The target is an Hpt domain-containing protein from Rhodobacterales: MIDWDRVTRLRDDVGEDAFAEVKDMFVVETERVLSQFAAGGSGQWEEDFHSLKSSALNMGFEEVARLCQDAELRARTGAAGPADAAAVTASFKASMAAFEQGLAP

The starting binder is a nanobody, numbered sequentially along its chain: QVQLVETGGGLVQPGGSLRLSCTASGYIFDIAIENWVRQAPGKGLEWLSGIRQANGNTYYVDSVKGRFTISRDNAKNTLYLQMNSLQPDDTAVYFCARTYEFLGRIVPTYWGQGTQVTVSS

Predicted starting complex, target first:
């Protein structure tokens, strides 16, 4: 669900202040895209899933990234839709809860 | 934090060549952009060249295009700048710098200590 080795490497490399900023940017942007999914999508499924995949990989959200990759591939053939969006949304909520628990002191 | 160490500077005659190296201590992320920047005596910082880790695309300021080549060796976590046809105007302290671009925004830049390049007869 979370690649904690990658999270730790990122935090070590950029430092705590920059890591906090990157985390906040990730959450804000992901929630923005998820709101678009809830409103029926943006009409750009492939681009949306590709963008989420990239940011999720960087933050170690490996399950979210995998689901986004699968949805991106389906979008290329016109097969992506609300079910893919729902799966990514559910995975993000579960992964975010695990992530916050793992960051707790 | 990532640590960056430049080597390869020195004294060279006009028309000569040098290759600078920048060895990094940290992990190489695909959001990283690696750069060469120089500061001539009494001048401000001048960005010269960059390479994006994610796709390997290279970028140059016009004044060094054709003379300087940026590259990297990921196995050695090392960034290079090959400098050819050097002229006295290229005399400067050369820095490597790593930035991280996330969601279209640049997070803080990390710098090496610099290496002196002097082009003189």
């Amino acid at each position: 669900m979370i690649d904690w080795d990658r999270v730790t490497r990122l935090r070590d490399d950029v430092g705590e202040d920059a890591f906090a900023e990157v985390k906040d940017m990730f959450v804000v942007e992901t929630e923005r895209v998820l709101s678009q999914f809830a409103a029926g999508g943006s009409g750009q499924w492939e681009e949306d899933f590709h963008s989420l995949k990239s940011s999720a990989l960087n933050m170690g959200f490996e399950e979210v990234a995998r689901l986004c990759q699968d949805a991106e591939l389906r979008a290329r053939t016109g097969a992506a839709g609300p079910a893919d969006a729902a799966a990514v949304t559910a995975s993000f909520k579960a992964s975010m809860a695990a992530f916050e628990q793992g960051l707790a002191p | 934090q990532v640590q960056l160490v430049e080597t390869g500077g020195g004294l060279v005659q006009p028309g000569g060549s040098l290759r600078l190296s920048c060895t990094a201590s940290g992990y190489i992320f695909d959001i990283a952009i690696e750069n060469w920047v120089r500061q001539a005596p009494g001048k401000g910082l001048e960005w010269l060249s960059g390479i994006r880790q994610a796709n390997g695309n290279t970028y140059y300021v016009d004044s060094v295009k054709g003379r300087f080549t940026i590259s990297r060796d990921n196995a050695k976590n090392t960034l290079y700048l090959q400098m050819n046809s050097l002229q006295p105007d290229d005399t400067a302290v050369y820095f490597c710098a790593r930035t991280y671009e996330f969601l279209g925004r640049i997070v803080p830049t990390y710098w090496g200590q610099g290496t002196q390049v002097t082009v003189s007869s």

The site is largely helical. At its polar end, the target's Arg6, Arg9, Asp12 and Asp13 meet the binder's N-terminus and CDR1 loop. The CDR3 loop covers a more hydrophobic surface that includes the target's Val14, Val22, Met25, Phe26 and Met59, bordered by Glu21, Glu29, Ser55 and Asn58. All structures and binding effects described here come from computation rather than measurement.

Round 1 gives the binder valine in place of Ile28, which has no steady contact, and phenylalanine in place of Leu103, which lies against the target's Met25 and Glu29. Predicted affinity turns out higher, and this variant becomes the current lead. The binder shifts, and Phe103 meets the target's Phe26, Glu29, Leu52 and Ser55, with a backbone hydrogen bond to the serine. Val28 stays unengaged, so the ring may explain the gain, though neither mutation is tested alone.

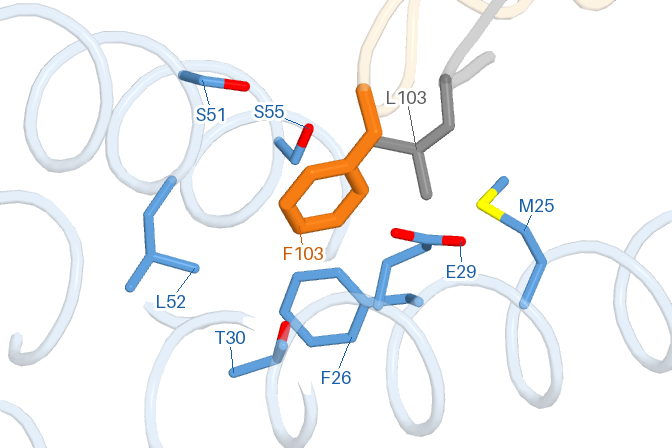
Phenylalanine (orange) in place of Leu103 (gray), with the target's Met25, Phe26, Glu29, Leu52 and Ser55 in blue. Here and below, any dashes link polar atoms that lie close in one sampled model; only those that persist from model to model count as bonds in the text.

Round 2 tries tryptophan in place of Asp30, which forms a salt bridge with target Arg6, and asparagine in place of Phe102, which sits among the target's Leu10, Val22, Met25, Ser55, Asn58 and Met59. Modelling suggests that the pair severely hinders recognition. No reliable pose emerges, plausibly because a charge pair and a large hydrophobic contact disappear together.

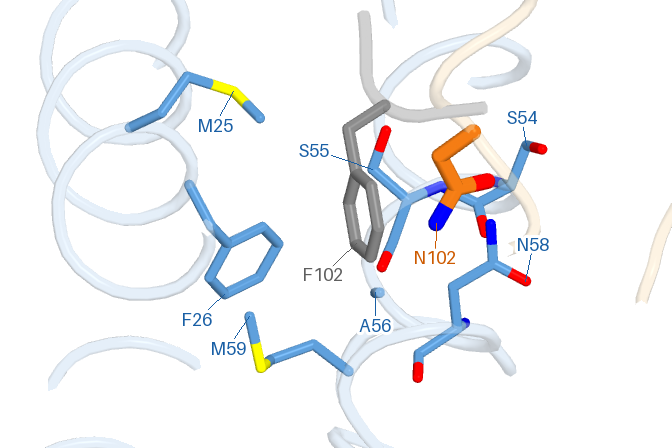
Asparagine in place of Phe102, laid onto the lead's pose near the target's Met25, Ser55, Asn58 and Met59.

Round 3 restores leucine in place of Phe103, withdrawing the ring from the target's Phe26 and Leu52, and puts lysine in place of Pro108, which now has no steady partner. The predicted interaction is reinforced, and both mutations join Val28 in the current lead. The pose shifts again: Leu103 returns to the target's Met25 and Glu29, Lys108 rests on Val14, Phe102 regains Phe26, and Tyr110 hydrogen-bonds to the Asp13 backbone. The benefit may come from this overall reseating.

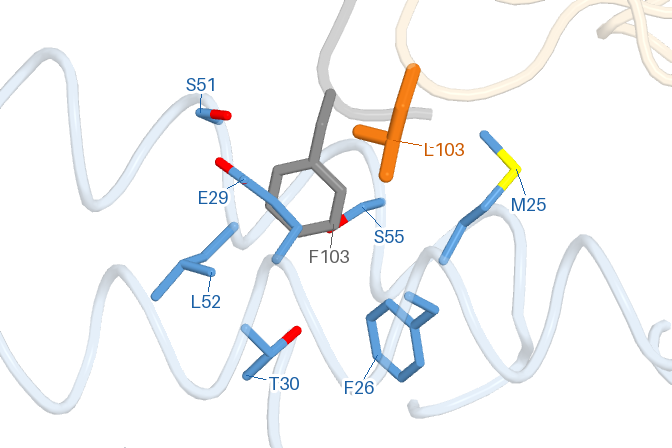
Leucine in place of Phe103, beside the target's Met25, Phe26, Glu29 and Ser55.

Round 4 places tyrosine in place of Phe29, which touches the target's Arg6 and Leu10, and glutamate in place of Tyr110, the partner of the Asp13 backbone. The computed call is far worse. Tyr29 keeps its neighbours and adds a hydrogen bond to Arg6, but Glu110 only grazes Asp13. Losing a bond while bringing two acids together probably outweighs that addition.

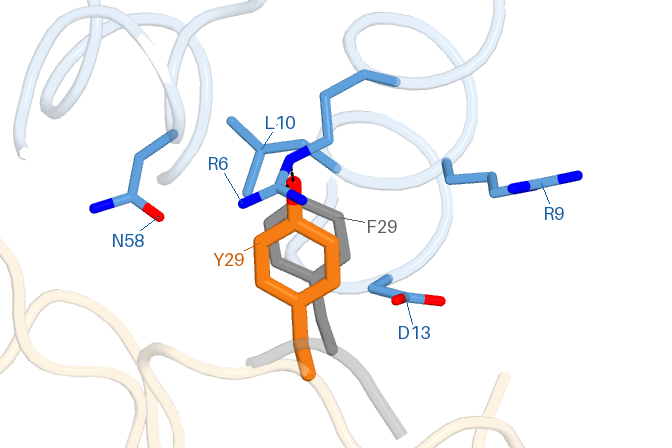
Tyrosine in place of Phe29, near the target's Arg6, Arg9, Leu10 and Asp13.

Round 5 brings glutamate in place of Val28, which just brushes target Asp13, and arginine in place of Lys108, which leans on target Val14. The pair is best regarded as roughly neutral for predicted binding, and the lead stands. Glu28 finds no lasting partner, and Arg108 touches Val14 lightly. Exchanging one long, positive side chain for another presumably changes little.

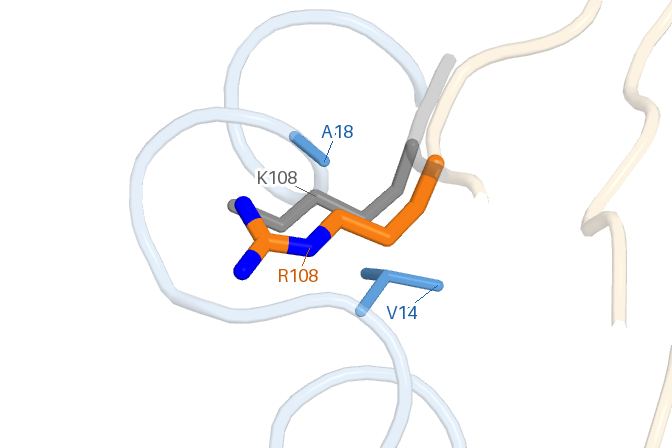
Arginine in place of Lys108, beside the target's Val14 and Ala18.

Round 6 tests arginine in place of Ile31, which contacts target Asn58, and histidine in place of Lys108, next to target Val14. Taken together, they appear to disfavor modelled binding strongly. The binder cannot be placed with confidence. Arginine may be too long or too polar for the isoleucine's position, but histidine could also be responsible.

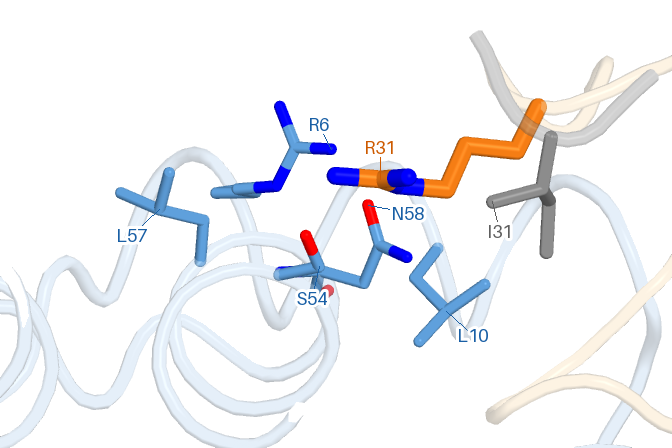
Arginine in place of Ile31, laid onto the lead's pose near the target's Arg6, Leu10 and Asn58.

Round 7 puts leucine in place of Phe102, now surrounded by the target's Val22, Met25, Phe26, Asn58 and Met59, and tyrosine in place of Val107, which also touches Val22. Predicted affinity turns out far lower, with no dependable pose. Shrinking one side chain and enlarging another may spoil their shared fit around Val22.

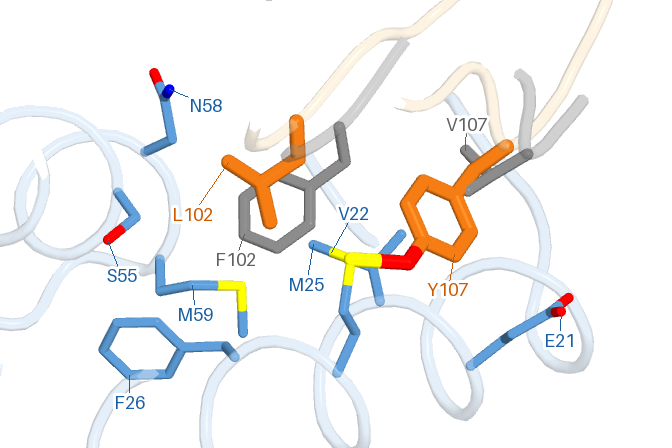
Leucine in place of Phe102 and tyrosine in place of Val107, near the target's Val22, Met25 and Phe26.

Round 8 uses leucine in place of Val107 and methionine in place of Lys108, residues that meet the target's Val22 and Val14 respectively. The model suggests that these mutations greatly hinder recognition. Without a settled pose, contacts cannot explain the loss. Both new side chains are hydrophobic, so matching the character of the surface seems insufficient.

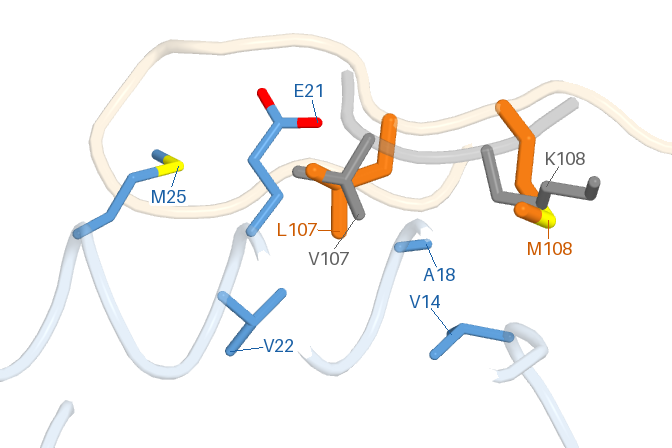
Leucine in place of Val107 and methionine in place of Lys108, near the target's Val14, Ala18 and Val22.

Round 9 combines tryptophan in place of Asp30, the partner of target Arg6, with phenylalanine in place of Lys108, the neighbour of target Val14. The computed interaction is badly undermined, and its geometry is uncertain. Phe102 is intact this time, which suggests that losing the salt bridge, adding bulky rings, or both can be costly in their own right.

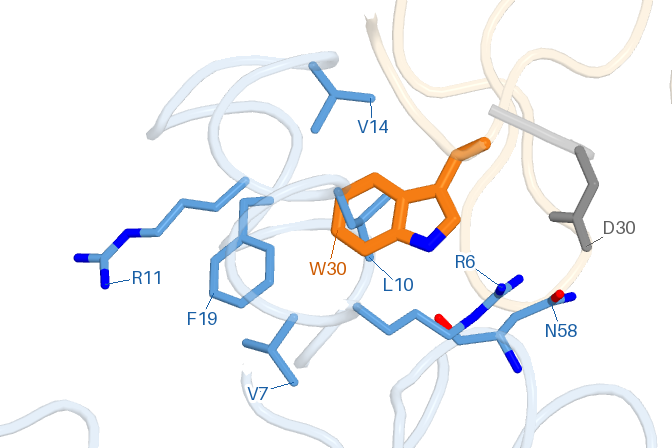
Tryptophan in place of Asp30, laid onto the lead's pose near the target's Arg6, Val7 and Leu10.

Round 10 introduces glutamate in place of Phe29, which lies on the target's Arg6 and Leu10, and histidine in place of Tyr100, which covers Asp13 and Val14 and hydrogen-bonds to the former. The predicted verdict is far worse. Glu29 scarcely reaches Arg6, His100 retains only Val14, and Phe102 loses Asn58 and Met59. One or both original rings may help seat the rest of the interface.

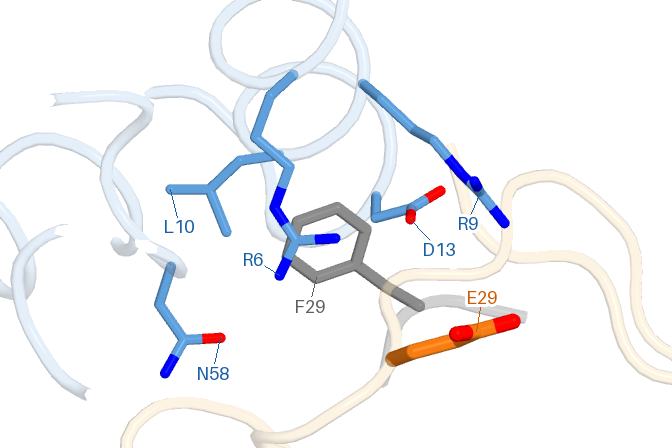
Glutamate in place of Phe29, near the target's Arg6, Arg9 and Leu10.

Round 11 pairs leucine in place of Phe102, on the hydrophobic patch, with isoleucine in place of Arg105, which forms a salt bridge with target Glu21 and lies along Met25. Think of this as a downgrade to predicted binding. Leu102 touches the target's Leu10, Val22 and Asn58 but misses Met25, Phe26 and Met59, while Ile105 keeps only Met25. New contacts at the polar end apparently fail to repay the lost packing and charge pair.

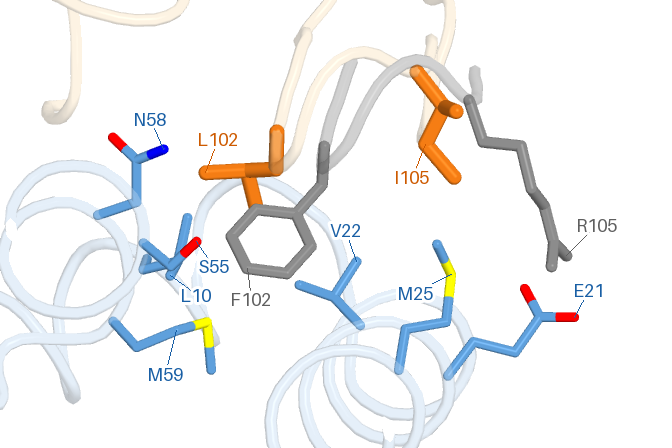
Leucine in place of Phe102 and isoleucine in place of Arg105, near the target's Glu21, Val22, Met25 and Asn58.

Round 12 tries tryptophan in place of Phe102 and leucine in place of Val107, the residues that share target Val22. Together they appear to disfavor binding heavily in the model, which yields no trustworthy pose. Both side chains grow, so crowding is a reasonable guess, though the blame cannot be divided.

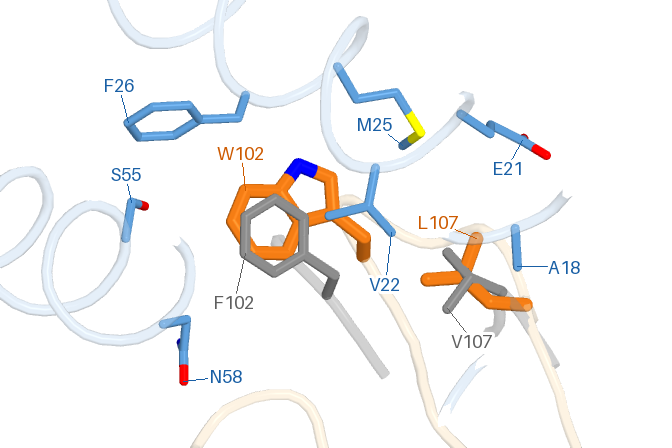
Tryptophan in place of Phe102 and leucine in place of Val107, near the target's Val22, Met25 and Phe26.

Round 13 sets glutamine in place of Phe29, beside the target's Arg6 and Leu10, and tryptophan in place of Leu103, beside Met25 and Glu29. Computed affinity turns out lower. Gln29 moves to the target's Arg9 and Asp13, bonding to the Arg9 backbone, while Trp103 keeps the leucine's partners and hydrogen-bonds to Ser55. The new bonds may offer little, since polar groups must give up water to form them.

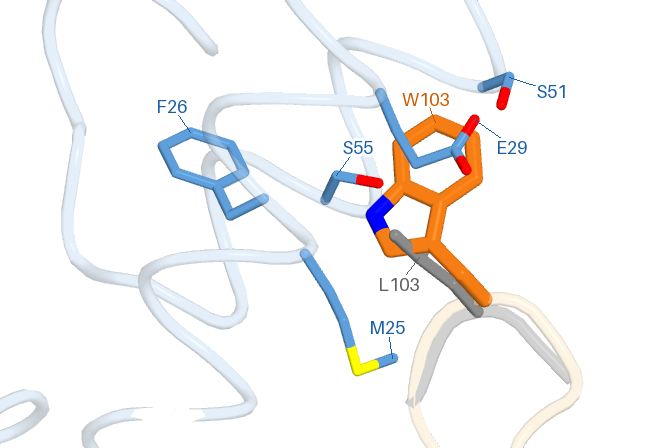
Tryptophan in place of Leu103, beside the target's Met25, Glu29 and Ser55.

Round 14 has alanine in place of Val28, at the edge of target Asp13, and histidine in place of Phe102, on the patch around Met25 and Phe26. Our model suggests that recognition is sharply hindered, and it offers no clear pose. Histidine is aromatic but smaller and more polar than phenylalanine, probably a poor match for this surface.

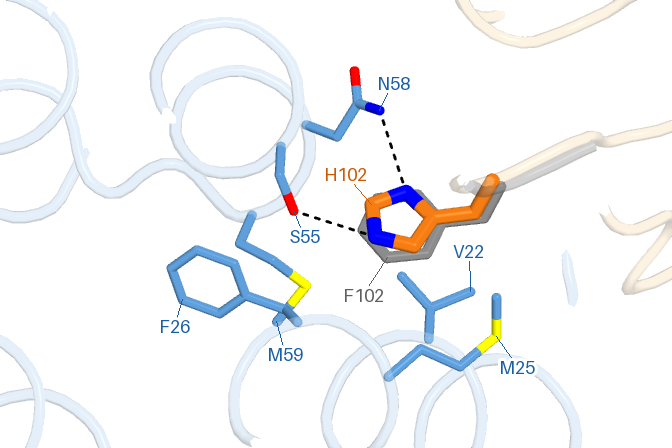
Histidine in place of Phe102, among the target's Val22, Met25, Phe26 and Met59.

Round 15 puts leucine in place of Gln53, in CDR2, and glutamate in place of Thr99, in CDR3. Neither original residue steadily touches the target. The predicted interaction is greatly reinforced, and the variant becomes the current lead. The new residues make no steady contact either, but elsewhere Val2 meets target Asp13, Tyr27 forms a backbone hydrogen bond with it, and Val28 reaches target Leu10. An indirect effect on loop shape is possible, though the contacts do not establish the cause.

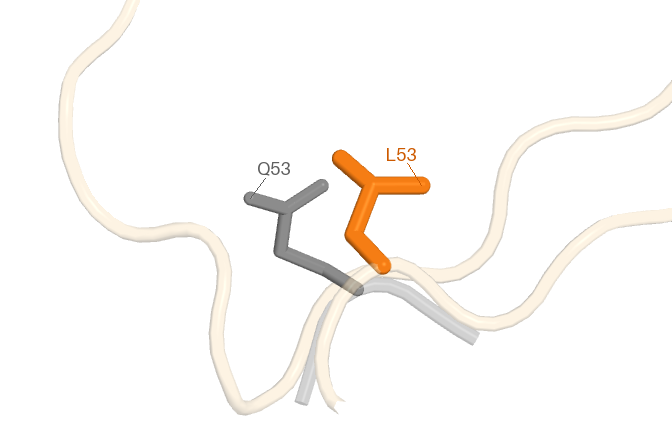
Leucine in place of Gln53, with no target residue close enough to be drawn.

Round 16 tests asparagine in place of both Asp30, which pairs with target Arg6, and Phe102, which occupies the hydrophobic patch. The computed call is far worse, with no reliable placement. Asparagine lacks both the aspartate's charge and the ring's nonpolar surface, and either loss could matter.

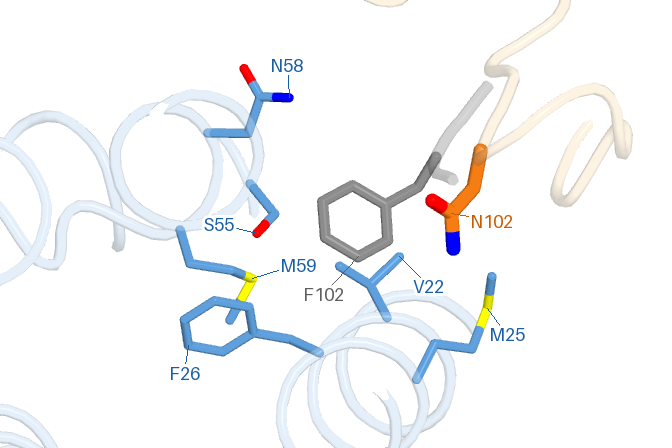
Asparagine in place of Phe102, laid onto the lead's pose near the target's Val22, Met25, Phe26 and Met59.

The best design overall comes from round 15 and differs from the start by Val28, Leu53, Glu99 and Lys108. It has a confidently modelled interface and is predicted to bind far better than the starting nanobody.

Its sequence is: QVQLVETGGGLVQPGGSLRLSCTASGYVFDIAIENWVRQAPGKGLEWLSGIRLANGNTYYVDSVKGRFTISRDNAKNTLYLQMNSLQPDDTAVYFCAREYEFLGRIVKTYWGQGTQVTVSS

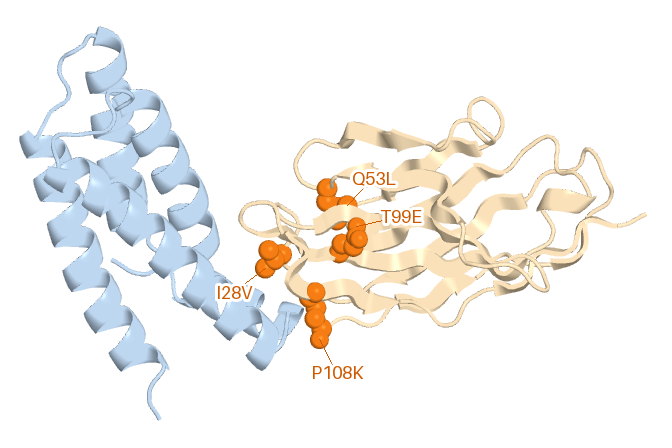
The final complex, with the target pale blue, the binder pale orange and side chains that differ from the start as orange spheres.

The predictions favor a binder that holds both ends of this site. On the hydrophobic patch they favor phenylalanine at binder position 102, supported by compact aliphatic residues: Leu103 on the target's Met25 and Glu29, and Val107 on Val22. At the polar end, target Asp13 gathers hydrogen bonds from Tyr100, Tyr110 and the CDR1 backbone. The binder's Asp30 and Arg105 supply opposite charges for the target's Arg6 and Glu21, while lysine, or perhaps arginine, suits position 108 near Val14. Leu53 and Glu99 are best kept together, although neither has a steady target contact.

Because the mutations come in pairs, warnings about single positions remain inferences. Every variant that replaces Phe102, Val107 or Asp30 fares worse, as does every one that replaces Phe29, even though that ring is not among the final contacts. The predictions argue against changing the size or polarity of the ring at 102, enlarging residue 107, giving up either salt bridge, or putting an acid at 110 beside the target's Asp13.